# Designing a minibinder against a Nocardioides DUF6318 family protein

The target is a DUF6318 family protein from Nocardioides, possibly a single domain of it.

Target sequence: MRQHLAYAAAGAVVLALAGCGDDPEPQVADPTSTPSSSSSPSKSAAAEKEPWEKKTPEGAMAFSERWVSEFSTAFTTGHTEALKAASQASCATCDSFINLIDDVYKNGGTIEGNPWKLQDPAWSAPNGAAGTVAVTGTMRVPAQTITRTGVPPSTAPPTEQPYIFELEWTRDAWRVSRLLRDSQ

Starting binder: MSRREARRALRIFARELRENGMGDEARYLWKRFRKAKSAREFFRKQRPHIRYLLRRYRRRRRRRRR

Here is the predicted structure of the unmutated complex.
Amino acid sequence: MRQHLAYAAAGAVVLALAGCGDDPEPQVADPTSTPSSSSSPSKSAAAEKEPWEKKTPEGAMAFSERWVSEFSTAFTTGHTEALKAASQASCATCDSFINLIDDVYKNGGTIEGNPWKLQDPAWSAPNGAAGTVAVTGTMRVPAQTITRTGVPPSTAPPTEQPYIFELEWTRDAWRVSRLLRDSQ
Amino acid sequence: MSRREARRALRIFARELRENGMGDEARYLWKRFRKAKSAREFFRKQRPHIRYLLRRYRRRRRRRRR
């Protein structure tokens, strides 16, 4: 009986997602701006941490948004040092992005486009491990143009896709340990 | 879906989450539900997260059956 109720509840939530899908695609939007840290200084001797530097659910979500911002900066400048520092070696997707950027700029190319944006981030603890969390969200991927020497520029259209950031807290900082695109 | 119907469904889902070691996730989901202007807005914004929670919940249920 509880299993039937549990399946019904799960099914009802899934149906609600489908049933609520009659809305037009939401306007992309209002980057109601993230609460940028207003580090207005209480002038503290213990330096106040930026939001993404806090070991909290809010910190994890803010860090994921910051990682996307650092990725966007690396994407248009070719400077990947901050992105590398925010990523663990276990993150093969992070490495693929970094290697793509490094390869384009090393060979005299460029990447142009508006910044990527992680929308509506939400926190979860994926496996109960105290030092790891997951942040899900909708990644708004703008149109982007990659130019390489001797190759016609290629432009990808904009998309929105679900992403999952798996984060680990090590050495007093968040780092991305896995980055997954949730295609379903 | 009305807000009342959504609340009923969420109550059941949140209970299942709590019973399977996902109580913090249930609490966070309730926090987002209370802030949402409508059930439609809530589900639109939380769809990727709810899908992720459902997958985790199902995986935890399978482990318990062993």
């Amino acid at each position: 009986m509880r299993q039937h109720l549990a399946y019904a509840a799960a099914g009802a939530v899934v149906l609600a997602l489908a049933g609520c899908g009659d809305d037009p695609e939401p306007q992309v939007a209002d980057p109601t701006s993230t609460p940028s840290s207003s580090s207005s200084p209480s002038k503290s001797a213990a330096a106040e941490k930026e939001p993404w530097e806090k070991k909290t659910p809010e910190g994890a979500m803010a860090f994921s948004e910051r990682w996307v911002s650092e990725f966007s900066t690396a994407f248009t400048t070719g400077h990947t040092e901050a992105l590398k520092a925010a990523s663990q070696a276990s993150c093969a997707t992070c490495d693929s992005f970094i290697n793509l950027i490094d390869d384009v700029y090393k060979n005299g190319g460029t990447i142009e486009g508006n910044p990527w944006k992680l929308q509506d981030p939400a926190w979860s603890a994926p496996n109960g491990a105290a030092g790891t969390v997951a942040v899900t969200g909708t990644m708004r991927v703008p149109a982007q143009t990659i130019t390489r020497t001797g190759v016609p520029p290629s432009t990808a259209p904009p998309t929105e896709q679900p992403y999952i950031f798996e984060l680990e807290w090590t050495r007093d900082a968040w780092r991305v340990s896995r980055l997954l695109r949730d295609s379903q | 879906m009305s807000r009342r119907e959504a609340r009923r469904a969420l109550r059941i889902f949140a209970r299942e989450l709590r019973e399977n070691g996902m109580g913090d996730e249930a609490r966070y989901l309730w926090k987002r539900f209370r802030k949402a202007k409508s059930a439609r807005e809530f589900f639109r914004k939380q769809r990727p997260h709810i899908r992720y929670l459902l997958r985790r919940y199902r995986r935890r249920r399978r482990r318990r059956r062993r």

Every structure here, and every gain, loss or tie in binding, is a computed estimate rather than a measurement.

## The target's Ser124 strand and nearby helices

The first candidate carries Glu25Lys, Arg40Ser and Arg55Gln. The binder's Glu25, in helix 2, hydrogen-bonds to target Ser124 and the Ala125 backbone. In helix 3, Arg55 forms a salt bridge with target Asp182, while Arg40 has no stable partner. This candidate is predicted to underperform the starting design. It cannot be placed reliably, perhaps because lysine cannot accept those hydrogen bonds and glutamine lacks the charge for the bridge.

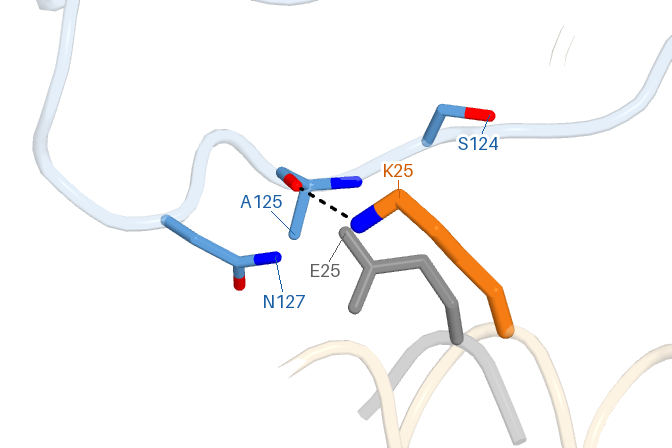
Glu25Lys near target Ser124, Ala125 and Asn127, with the old side chain gray, the new one orange and target residues blue. Here and below, any dashes link polar atoms that lie close in one sampled model; the discussion ignores those that don't recur across predictions.

Next come Phe13Leu and Arg47Leu. The binder's Phe13, in helix 1, rests against target Val13, and Arg47 makes no lasting contact. The starting design is the better predicted binder of the two. No convincing complex emerges; the smaller leucine may cover Val13 less well.

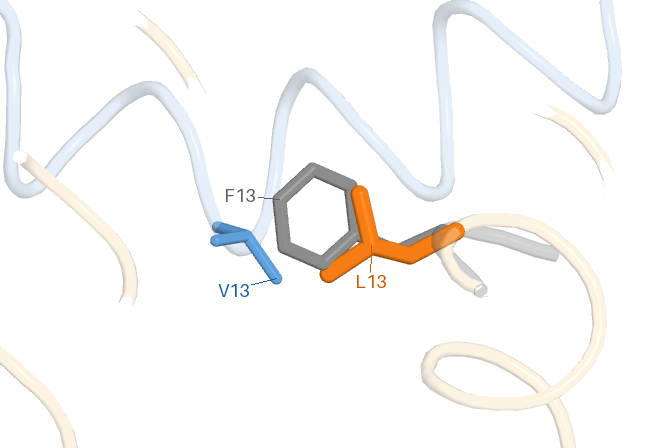
Phe13Leu beside target Val13.

Arg32Glu, Phe43Tyr and His49Pro all alter contacting residues. Arg32 hydrogen-bonds to the target's Pro121 backbone, and Phe43 touches target Ala16 and Leu17. His49 lies along target residues 122–124, hydrogen-bonding to the Trp123 backbone and Thr136. The model suggests this binder may well bind less avidly. Its position is uncertain. Proline is one suspect, since it cannot donate hydrogen bonds and may distort helix 3.

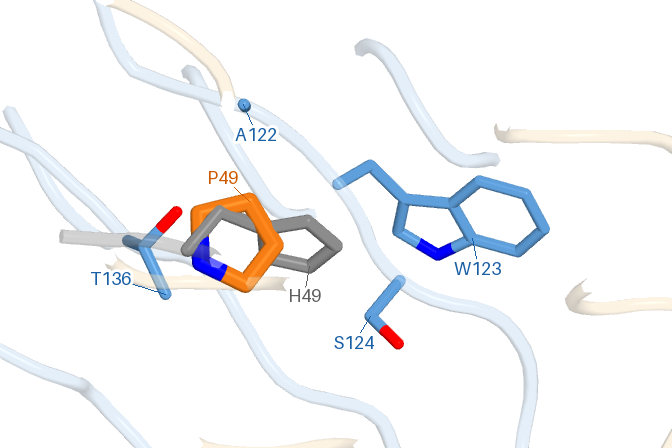
His49Pro with target Ala122, Trp123, Ser124 and Thr136.

Lys31Tyr replaces the binder's salt-bridge partner for target Glu58, and Arg40Asn changes a noncontacting residue. The candidate is expected to fall short of the starting design. It has no dependable placement, though losing the charge pair is a plausible cause.

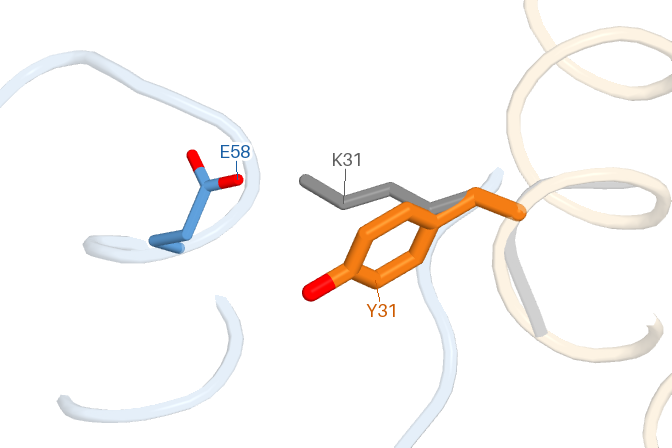
Lys31Tyr near target Glu58, overlaid on the earlier pose.

Glu25Asp shortens the acid that bonds to target Ser124 and Ala125, while Pro48Ile replaces a helix 3 residue that only grazes target Thr136, Thr138 and Pro162. Here the variant is by far the better predicted binder, and it becomes the best design so far. In a shifted pose, Asp25 keeps the Ala125 backbone bond, Ile48 settles against Thr138 and Pro162, and binder Arg60 gains a hydrogen bond to target Asn127. Isoleucine probably covers this patch better and steadies the helix, but neither substitution is tested alone.

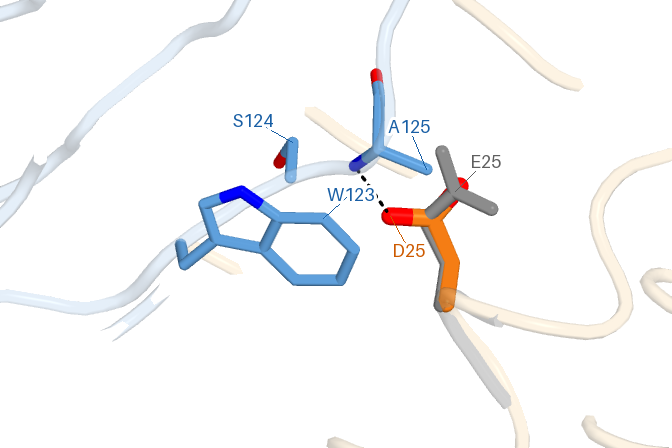
Glu25Asp with target Trp123, Ser124 and Ala125, the old binder overlaid on the new pose.

Onto that design go His49Val and Arg56Ala. His49 still bonds to target Trp123 and Thr136, while Arg56 bonds to the target's Ala125 backbone and leans on Asn127. Predicted binding is much weaker. The binder sits differently, with Val49 touching only Thr136 and Ala56 just brushing target Pro126. Neither new side chain can hydrogen-bond, which likely matters here.

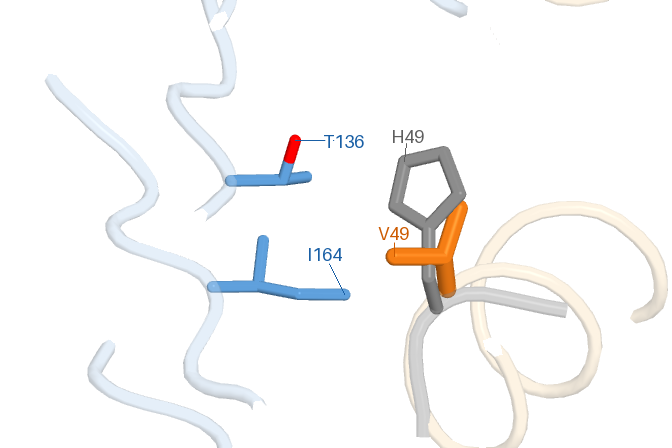
His49Val near target Thr136 and Ile164, the old binder overlaid on the new pose.

## Binder helix 2 and the surface around target Trp123

Another candidate combines Ile12Glu, Asp24Tyr and Lys45Glu. Binder Ile12 has no regular partner, Asp24 touches target Trp123, and Lys45 lies against target Asp120. It is predicted to do far worse than the best design so far. No trustworthy pose is found. Glu45 could repel Asp120, and tyrosine could crowd Trp123.

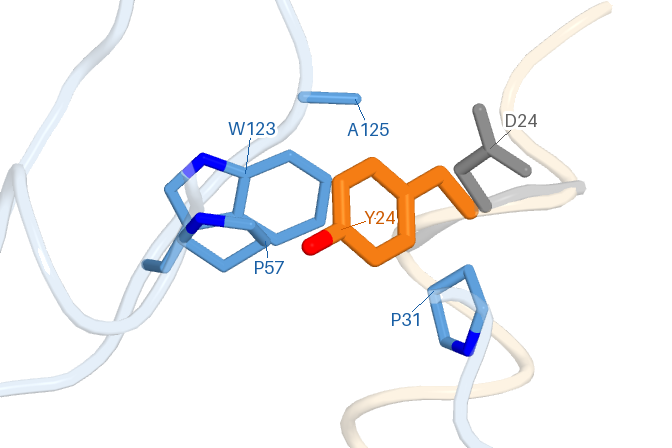
Asp24Tyr near target Pro57, Trp123 and Ala125, overlaid on the earlier pose.

Ala9Gly changes a noncontacting binder residue, Asp25Glu restores the longer acid beside target Ser124 and Ala125, and Tyr28Glu replaces a ring that touches target Pro57, Met61 and Trp123 and hydrogen-bonds to Glu58. The best design so far wins the computed comparison by a wide margin. Glu25 regains its Ser124 bond, but Glu28 holds nothing, and the shifted binder loses its Lys31 bridge to Glu58 and its Arg56 contact with Asn127. An acid probably suits this largely nonpolar patch beside Glu58 poorly.

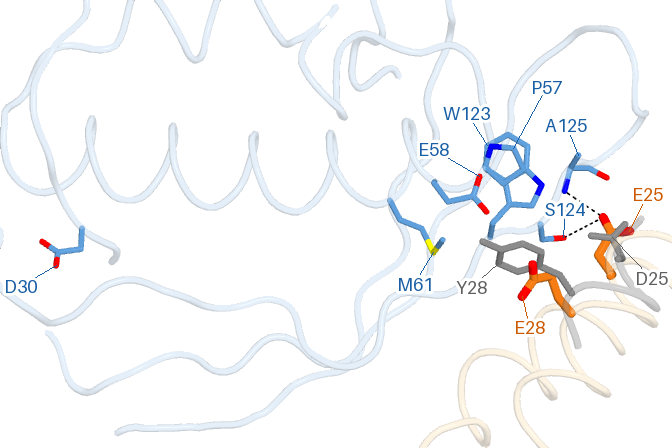
Asp25Glu and Tyr28Glu with target Pro57, Glu58, Met61, Trp123 and Ser124.

Asp24His and Asp25Leu replace the neighboring binder acids that meet target Trp123, Ser124 and Ala125. The model expects much less avid binding. The complex is unresolved, but leucine's side chain cannot take over the hydrogen bond to Ala125.

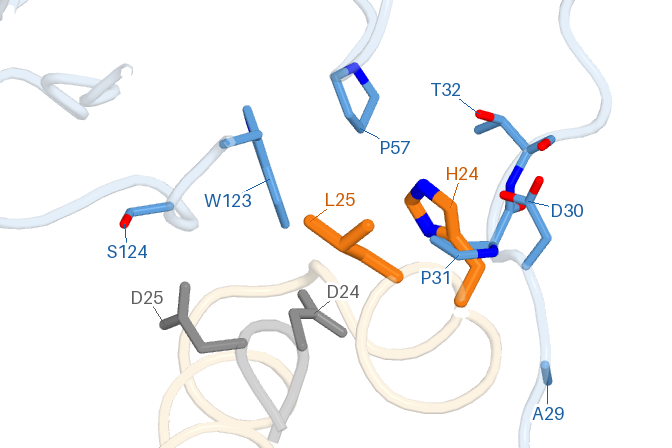
Asp24His and Asp25Leu near target Pro57, Trp123 and Ser124, overlaid on the earlier pose.

Asp25Glu returns at the target's Ala125 contact, now with Arg8Pro at a noncontacting position in helix 1. This binder trails the best design so far badly in the prediction. It finds no clear pose. Proline may break the helix, so the longer acid cannot be blamed alone.

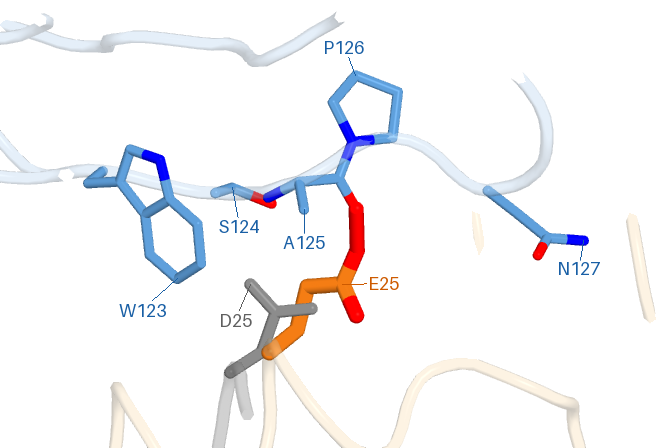
Asp25Glu with target Trp123, Ser124, Ala125 and Asn127.

Arg34Asn alters a noncontacting helix 2 residue, and His49Asn shrinks the side chain bonded to target Trp123 and Thr136. The variant is the better predicted binder and becomes the best design so far. Asn49 keeps the Trp123 backbone bond and reaches Thr136 through its own backbone. As the pose shifts, binder Arg44 forms a salt bridge with target Asp120, and Ile48 spreads onto target Thr136 and Gly137. A compact polar residue may allow a closer fit while preserving bonding that valine and proline cannot, although Asn34 could also contribute.

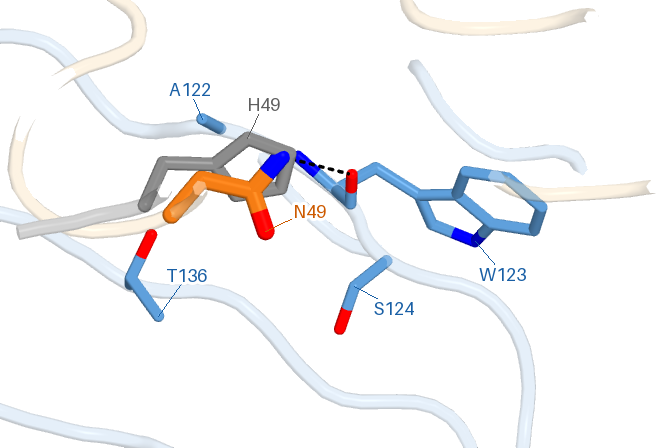
His49Asn with target Ala122, Trp123, Ser124 and Thr136.

Tyr28Phe, Arg51Met and Leu53Ala follow. Binder Tyr28 now rests on target Pro57 and Trp123, Arg51 pairs with target Asp182, and Leu53 skims target Ser124. Binding is predicted to drop sharply. With no reliable structure the cause stays open, but phenylalanine keeps the ring, whereas methionine forfeits the salt bridge.

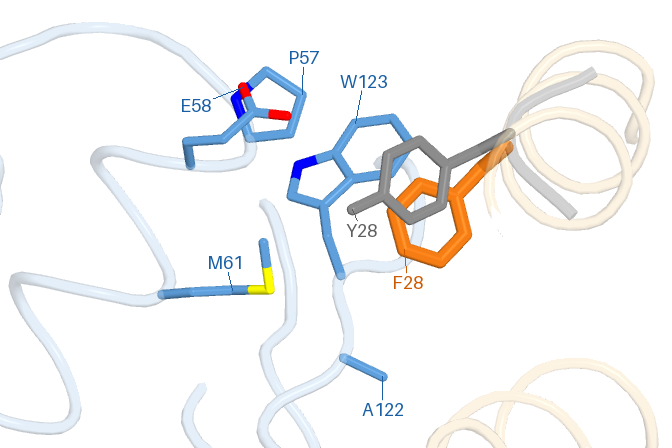
Tyr28Phe near target Pro57, Glu58, Met61 and Trp123, overlaid on the earlier pose.

Arg3Tyr and Asn20Val change noncontacting helix 1 residues, while Asp24Glu lengthens an acid now only lightly touching target Trp123 and Ala125. This candidate is predicted to outperform the best design so far and takes its place. The pose shifts and Glu24 lies against both residues, while Tyr3 and Val20 make no lasting contact. The extra reach may help, though the three effects are not separated.

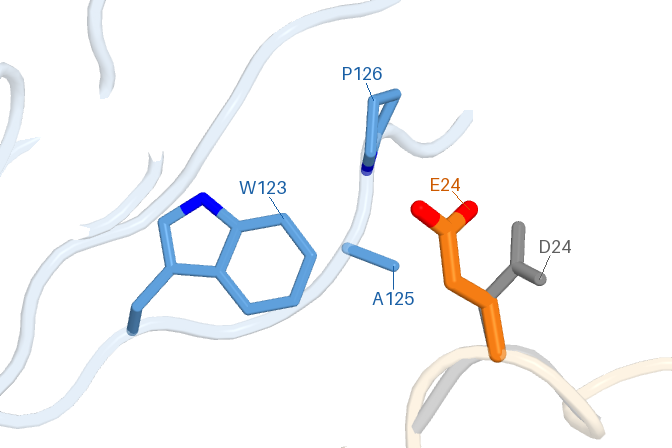
Asp24Glu with target Trp123, Ala125 and Pro126, the old binder overlaid on the new pose.

## The target's N-terminal helix and Asn127 loop

Glu16Lys reverses a binder charge that brushes target Arg2 and Leu5, and Arg32Lys changes a residue that now has no partner. Neither this variant nor the best design so far is clearly the better predicted binder, so the substitutions are not kept. Neither lysine holds the target, although binder Arg47 gains a hydrogen bond to target Thr138 as the pose shifts. Both positions appear peripheral.

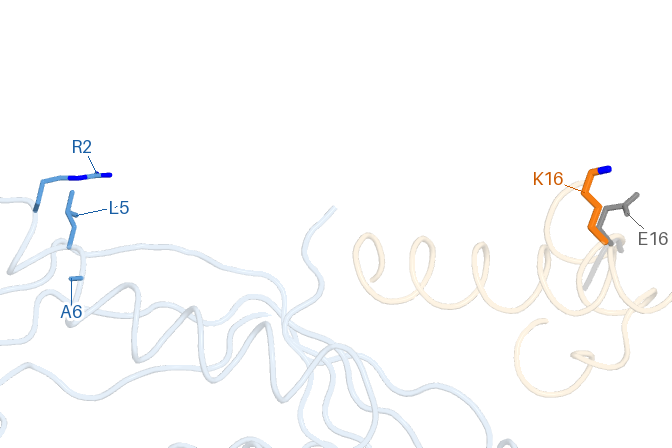
Glu16Lys near target Arg2, Leu5 and Ala6.

Arg47Gly, Arg56Gln and Arg61Leu remove arginines from helix 3. Arg47 grazes target Thr138, Arg56 hydrogen-bonds to target Asn127, and Arg61 sits near the like-charged target Arg2. The model suggests far less avid binding. In a different pose, Gly47 forms a backbone-to-backbone bond with target Trp123, Leu61 makes no contact, and Gln56 touches target Pro126 and Asn127 without a hydrogen bond. That lost bond, or a helix loosened by glycine, may outweigh any relief of repulsion.

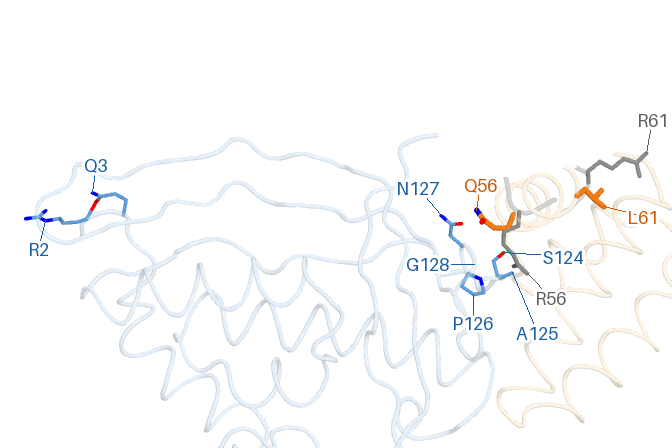
Arg56Gln and Arg61Leu with target Arg2, Pro126 and Asn127.

Glu16Lys, at the light contact with target Arg2 and Leu5, is now paired with Arg56Gln, at the Asn127 bond. The candidate is predicted to underperform the best design so far by a large margin. Lys16 just reaches target Leu17, and Gln56 touches only Pro126. The shifted binder gains some contacts, including a bond from its Tyr52 to target Glu166, but loses others, notably Asn49's bond to Trp123. Since Glu16Lys was tolerated earlier, Arg56Gln is the likelier cause, perhaps because arginine's reach holds the binder in register.

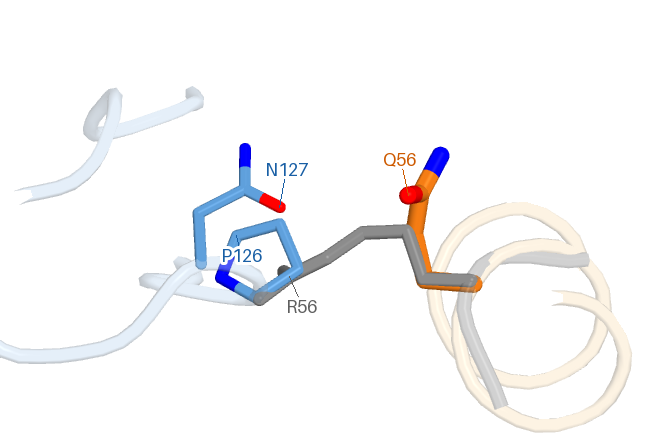
Arg56Gln with target Pro126 and Asn127, the old binder overlaid on the new pose.

## What the predictions favor

The best design overall carries Arg3Tyr, Asn20Val, Asp24Glu, Glu25Asp, Arg34Asn, Pro48Ile and His49Asn. It has a confidently modelled interface and is predicted to bind far better than the start.

Final binder: MSYREARRALRIFARELREVGMGEDARYLWKRFNKAKSAREFFRKQRINIRYLLRRYRRRRRRRRR

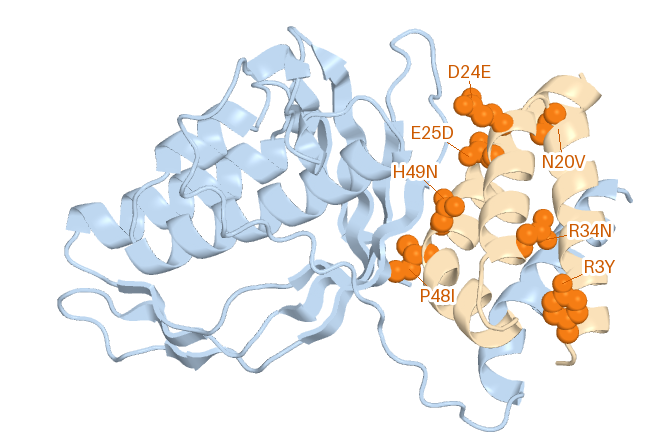
The final complex, with the target pale blue, the binder pale orange and side chains that differ from the start as orange spheres.

Binder helix 3 carries most of the interface. The predictions favor nonpolar Ile48 on target Thr138 and Pro162, compact polar Asn49 bonding to the Trp123 backbone, and aromatic Tyr52 over target Ala134, Thr136 and Ile164. Binder Phe43, Ile50 and Leu54 cover Val13 and Ala10 on the target's N-terminal helix. Around these, arginines suit positions 44 (target Asp120), 51 and 55 (Asp182), and 56 and 60 (Asn127).

On helix 2, the favored set is Glu24 against target Trp123, Asp25 bonding to the Ala125 backbone, and Tyr28 on Pro57 and Trp123.

Because substitutions always came in groups, the cautions are inferences. The predictions argue against new prolines in the helices, shorter neutral residues at binder position 56, side chains that cannot hydrogen-bond at 49, replacing the acids at 24 and 25 with other residue types, and removing positive charges or adding negative ones opposite the target's acids.